Interviewer: The target is probable cyclic pyranopterin monophosphate synthase: MSDDSELTHVTDDGDAQMVDVGEKPDTARRAVARGEITLQPSTVAAIETNDVEKGDVLAVARVGAIQAVKHTWETVPMCHQIPITNVDTEFSTSETAVELTVAVETTGKTGCEMEALEGVTTGLNVVWDMVKAAEKDADGQYPDTGIDSVEVIEKEKRAL

The starting design is a 90-residue minibinder: GVTEKEVEDALENFLAFIKKLYEGMSERGRETLVQGIEEASASDMRELYLSFRLSQRRKGEKVTKVTFRDLLKKYSLEEIKRRALEVLGR

Where do they meet?

Designer: Mainly along binder helix 3, which crosses a helical target surface bearing Ala59, Arg62, Ile66 and Lys70, and a strand including Asn86 to Thr89. All structures and binding outcomes here come from computation, not experiment.

Interviewer: What about a trial combining p.Ala40Asp, p.Leu50Gln and p.Ser55Lys?

Designer: Binder loop residue Ala40 grazes target Lys70; on helix 3, Leu50 grazes target Arg62, and Ser55 target Asn50 and Asp56. The variant ranks far worse than the start. It has no reliable modelled placement, and no single substitution can be blamed.

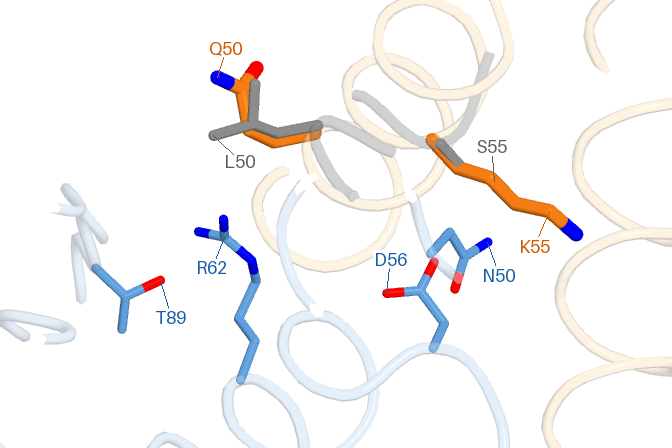
Binder p.Ser55Lys and p.Leu50Gln, with old side chains gray, new ones orange, and target Asn50, Asp56, Arg62 and Thr89 blue. Here and below, any dashes link polar atoms that lie close in one sampled model; the text counts only contacts that most of the models share.

Interviewer: And p.Asp44Ala?

Designer: Asp44, on helix 3, forms a salt bridge with target Lys70. Predicted affinity decreases. Alanine merely brushes target Ile66, so the missing charge pair probably matters.

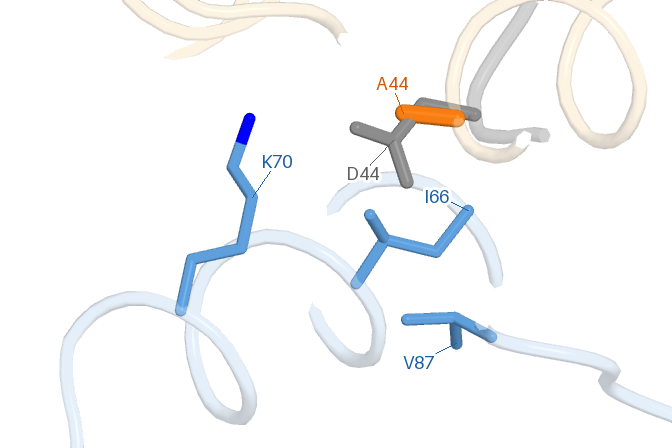
Binder p.Asp44Ala with target Ile66, Lys70 and Val87.

Interviewer: How do p.Thr32Tyr, p.Ser41Glu and p.Arg46Gln fare together?

Designer: Thr32 on helix 2 rests against target Gln67, loop residue Ser41 skims target Lys70, and Arg46 on helix 3 bonds with target Asn86 and Asp88. The combination ranks worse. Tyr32 makes a backbone hydrogen bond with target Gln67, but Glu41 and Gln46 lack stable partners, and binder Ser43 loses some strand contacts. A looser hold on that strand may be responsible.

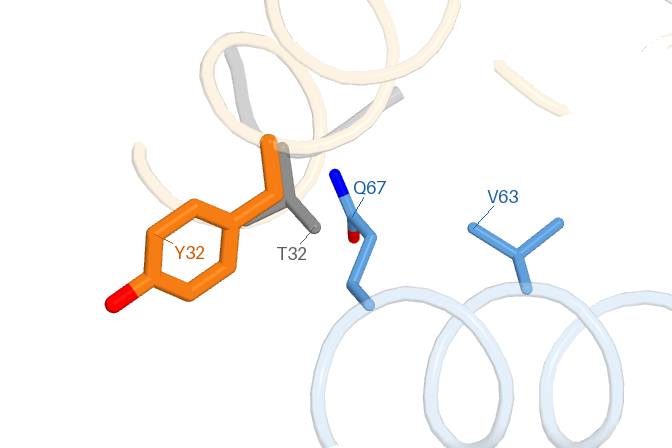
Binder p.Thr32Tyr with target Val63 and Gln67.

Interviewer: What about p.Thr32Gln alone?

Designer: Replacing the threonine against target Gln67 is predicted to be tolerated, without gain. A backbone hydrogen bond to Gln67 appears, perhaps offsetting the one binder Glu39 loses to target His71.

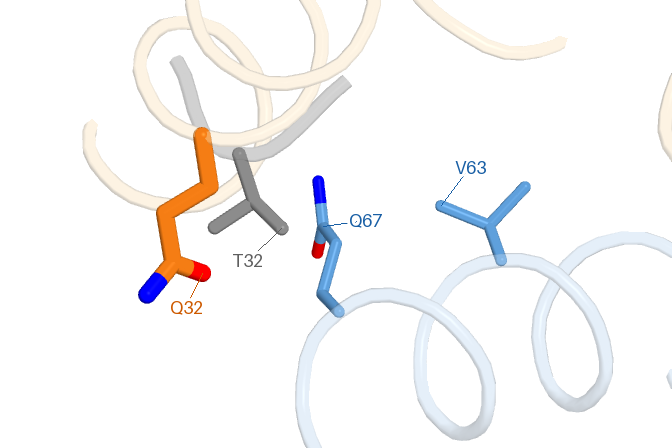
Binder p.Thr32Gln with target Val63 and Gln67.

Interviewer: And p.Ser51Val?

Designer: Ser51, on helix 3, sits against target Ala59 and hydrogen-bonds to target Arg62. Valine is predicted to be severely damaging, leaving no dependable binding arrangement. It lacks the hydroxyl, and its branching may crowd this spot.

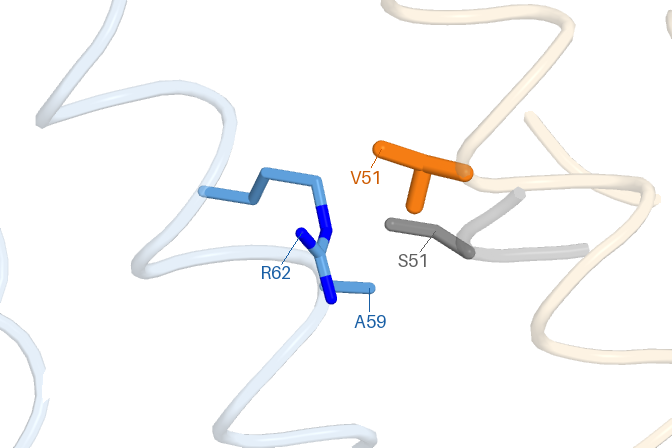
Binder p.Ser51Val with target Ala59 and Arg62.

Interviewer: What does p.Ser41Asn do?

Designer: The loop serine only skims target Lys70. Asparagine ranks better, so this variant replaces the start as the parent, the design that trials build on and are compared with. Asn41 hydrogen-bonds to target Ile84's backbone, while binder Arg46 and Glu47 gain contacts with target Val87, suggesting closer seating along the strand.

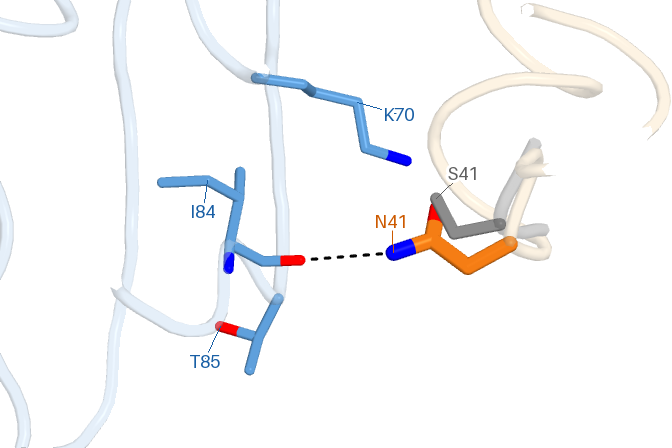
Binder p.Ser41Asn with target Lys70, Ile84 and Thr85.

Interviewer: And p.Leu21Phe?

Designer: Leu21, on helix 1, lightly contacts target Ala59, Val60 and Val63. The substitution ranks worse than the parent. The ring presses against those residues, but binder Phe17 loses target Ala59, and binder Ser55 its hydrogen bond to target Asp56. The bulk may displace its neighbours.

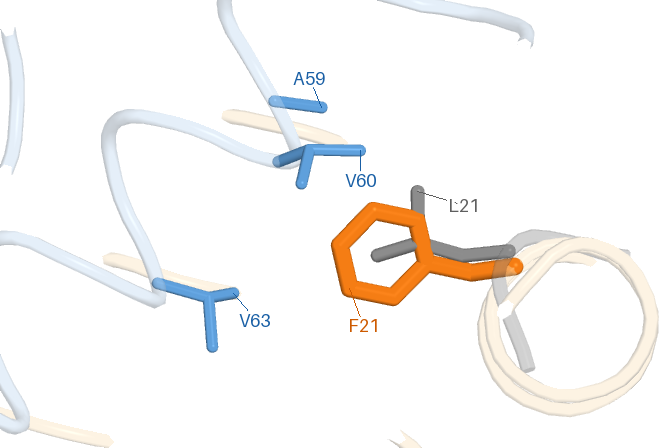
Binder p.Leu21Phe with target Ala59, Val60 and Val63.

Interviewer: How about p.Met25Ile?

Designer: Met25, in a binder loop, lies against target Val60. With isoleucine, predicted affinity decreases. That contact survives, but binder Phe17 leaves target Ala59, possibly because a branched side chain adapts less readily than methionine.

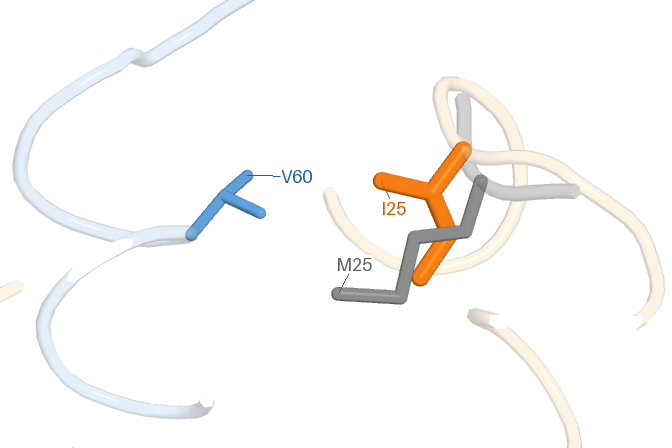
Binder p.Met25Ile with target Val60.

Interviewer: And p.Gln35Arg?

Designer: Gln35, on helix 2, brushes target Gln67 and His71. The ranking is essentially unchanged, and the parent stays. Arginine meets His71 and forms a salt bridge with target Glu74, gains perhaps cancelled by binder Phe17 losing target Ala59.

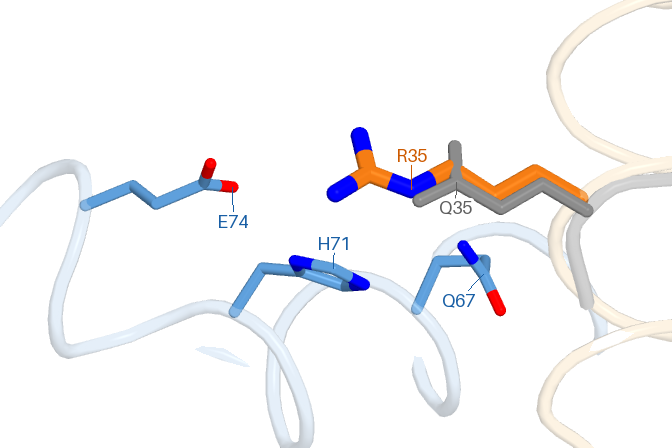
Binder p.Gln35Arg with target Gln67, His71 and Glu74.

Interviewer: What happens with p.Phe17Tyr, p.Ser51Asn and p.Ser55Val?

Designer: Binder Phe17, on helix 1, and Ser51 contact target Ala59; Ser51 and Ser55 hydrogen-bond to target Arg62 and Asp56, respectively. Predicted affinity decreases sharply. Asn51 bonds to Arg62 and Ala59's backbone, but Tyr17 and Val55 make only faint contacts. Those losses or crowding at position 51 could contribute.

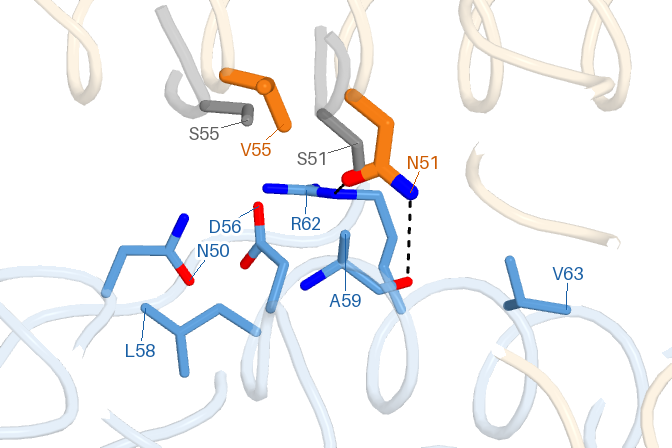
Binder p.Ser51Asn and p.Ser55Val with target Asp56, Ala59 and Arg62.

Interviewer: And p.Ser43Met?

Designer: Ser43, on helix 3, hydrogen-bonds to target Asn86 and Val87's backbone. This trial ranks far worse. Methionine leans on Asn86 without either bond, and binder Asn41 and Arg46 also lose bonds to the target. The small hydroxyl seems to organise this polar network.

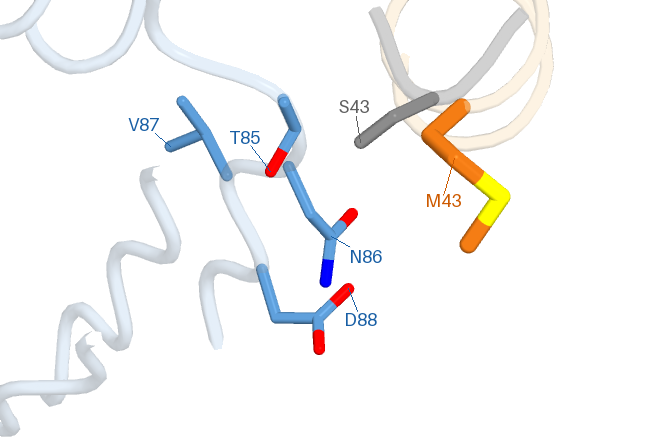
Binder p.Ser43Met with target Thr85, Asn86, Val87 and Asp88.

Interviewer: What about p.Leu54Glu?

Designer: Leu54, on helix 3, hardly reaches target Arg62. Glutamate is predicted to be advantageous and joins the parent. Its salt bridge with Arg62 is the likely reason. Meanwhile, binder Leu21 replaces Phe17 against target Ala59, and binder Asp44 sits less snugly against target Lys70.

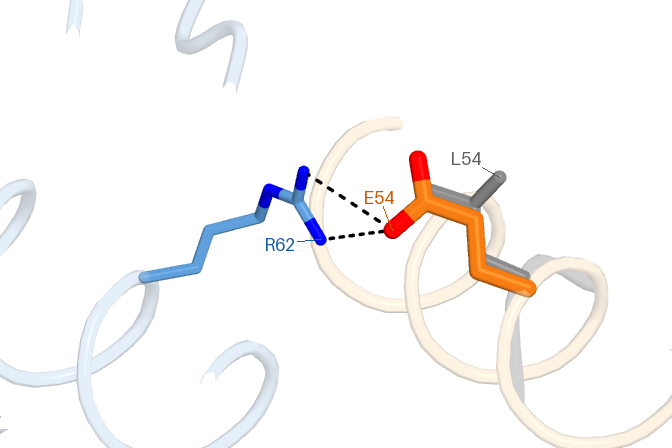
Binder p.Leu54Glu with target Arg62.

Interviewer: And p.Asn41Ile with p.Leu50Ser and p.Lys59Trp?

Designer: In this parent, Asn41 only grazes target Lys70, Ile84 and Thr85, Leu50 rests on target Arg62, and Lys59, on helix 3, skims target Asn50. The set ranks about level and is not kept. Ile41 settles against target Thr85 and Trp59 against target Asn50, perhaps compensating for Ser50 having no lasting contact.

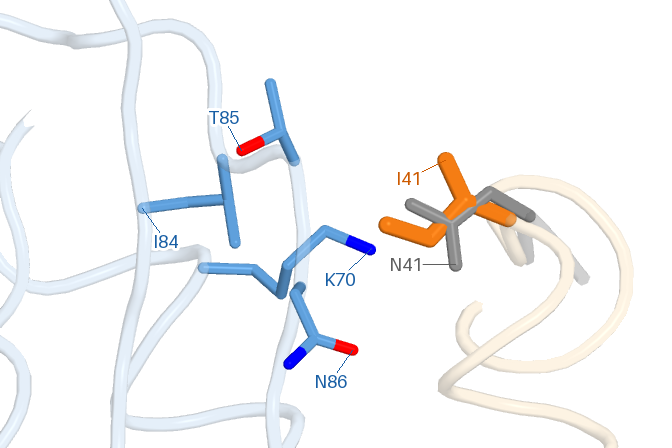
Binder p.Asn41Ile with target Lys70, Ile84, Thr85 and Asn86.

Interviewer: How does p.Glu47Lys fare?

Designer: Glu47, on helix 3, pairs with target Arg62, hydrogen-bonds to target Thr89, and lies against target Ile66, Val87 and the similarly charged Asp88. The reversal is predicted to be highly damaging. Lysine pairs with Asp88 and bonds to target Asn86 and Val87, but abandons Arg62 and Thr89, while binder Ser43 and Arg46 lose strand bonds. A new salt bridge apparently cannot replace that network.

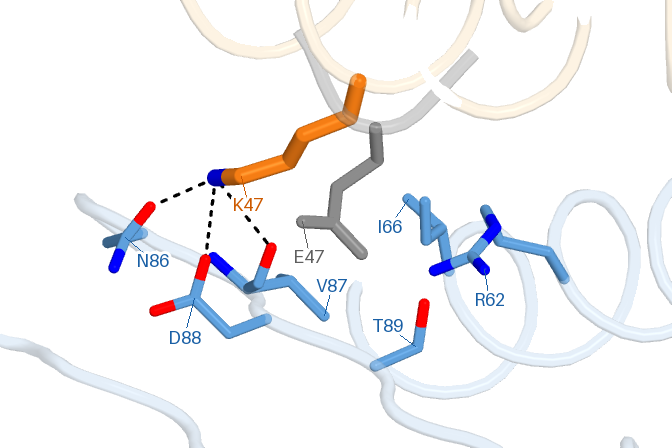
Binder p.Glu47Lys with target Arg62, Asn86, Val87, Asp88 and Thr89.

Interviewer: What of p.Glu39Asp, p.Asn41Asp and p.Leu50Ser?

Designer: Glu39, on helix 2, hydrogen-bonds to target His71, Asn41 lies near target Ile84, and Leu50 meets target Arg62. Together the substitutions rank far worse. Asp39 and Ser50 hold no stable contacts, and Asp41 just brushes target Lys70 and Ile84. Aspartate may be too short to reach His71, though its effect is not isolated.

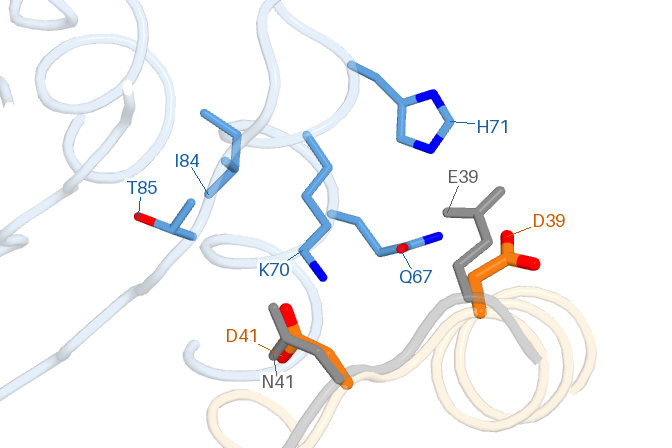
Binder p.Asn41Asp and p.Glu39Asp with target Lys70, His71 and Ile84.

Interviewer: And p.Leu50Lys?

Designer: Leucine offers only packing against target Arg62. Predicted affinity increases, and lysine is carried forward. It keeps that packing, forms salt bridges with target Asp88 and Glu90, and hydrogen-bonds to target Thr89's backbone. These gains presumably outweigh the like charge of Arg62 and binder Arg46's lost bridge to Asp88.

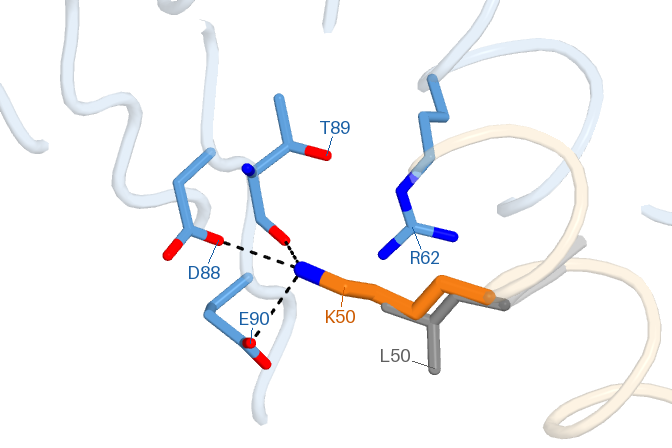
Binder p.Leu50Lys with target Arg62, Asp88, Thr89 and Glu90.

Interviewer: What about p.Ser51Gln?

Designer: The serine still contacts target Ala59 and Arg62. Glutamine ranks far worse, despite keeping both partners and adding target Asp56 and Leu58. The contacts do not explain this, although the valine result also suggests limited room.

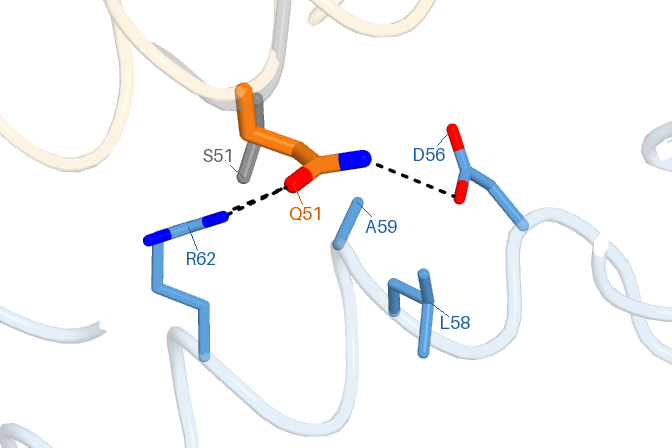
Binder p.Ser51Gln with target Asp56, Leu58, Ala59 and Arg62.

Interviewer: And p.Thr32Leu, p.Gly36Phe and p.Lys59Asn?

Designer: On helix 2, Thr32 rests against target Gln67, which Gly36 scarcely reaches; binder Lys59 skims target Asn50. This variant ranks better and becomes the parent. Phe36 covers target Val63, Ile66 and Gln67, Asn59 hydrogen-bonds to target Asn50, and Leu32 makes only light contact. Burying the ring plausibly helps, but the credit cannot be separated.

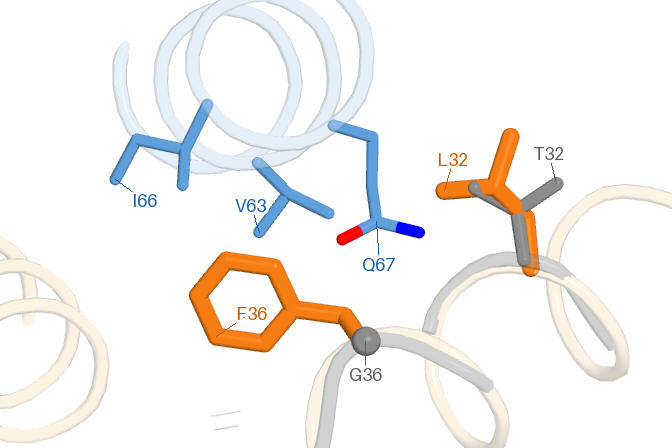
Binder p.Gly36Phe and p.Thr32Leu with target Val63, Ile66 and Gln67.

Interviewer: Which design ranks best overall?

Designer: The one carrying p.Thr32Leu, p.Gly36Phe, p.Ser41Asn, p.Leu50Lys, p.Leu54Glu and p.Lys59Asn: GVTEKEVEDALENFLAFIKKLYEGMSERGRELLVQFIEEANASDMRELYKSFRESQRRNGEKVTKVTFRDLLKKYSLEEIKRRALEVLGR

It ranks far better than the start, with a confidently predicted interface.

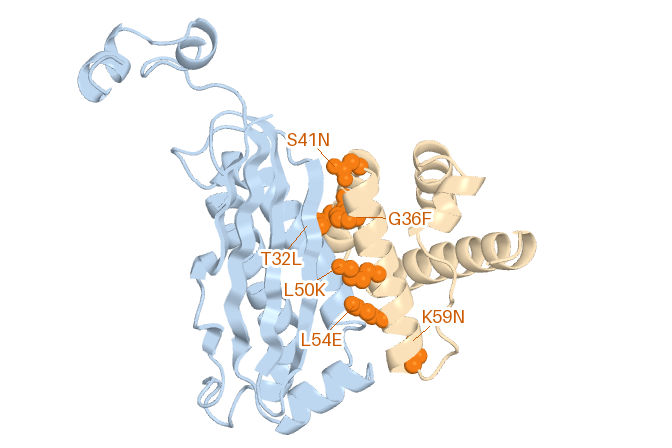
The final complex, with the target pale blue, the binder pale orange, and side chains differing from the start as orange spheres.

Interviewer: What does this target want from a binder?

Designer: The predictions favor matched charges along helix 3: Glu47 and Glu54 for target Arg62, Asp44 for target Lys70, and Lys50 for target Asp88 and Glu90. They favor small hydroxyl side chains at binder positions 43 and 51, and hydrogen bonds from Asn41 and Arg46 to the target stretch from Ile84 to Val87. From combined substitutions, and so less certainly, they favor Phe36 over target Val63 and Ile66, Glu39 reaching target His71, and Asn59 beside target Asn50.

They disfavor enlarging either serine, reversing Glu47's charge, removing Asp44's, or placing phenylalanine at binder position 21 or isoleucine at 25. Extra contacts alone do not ensure higher predicted affinity, especially when existing ones are disturbed.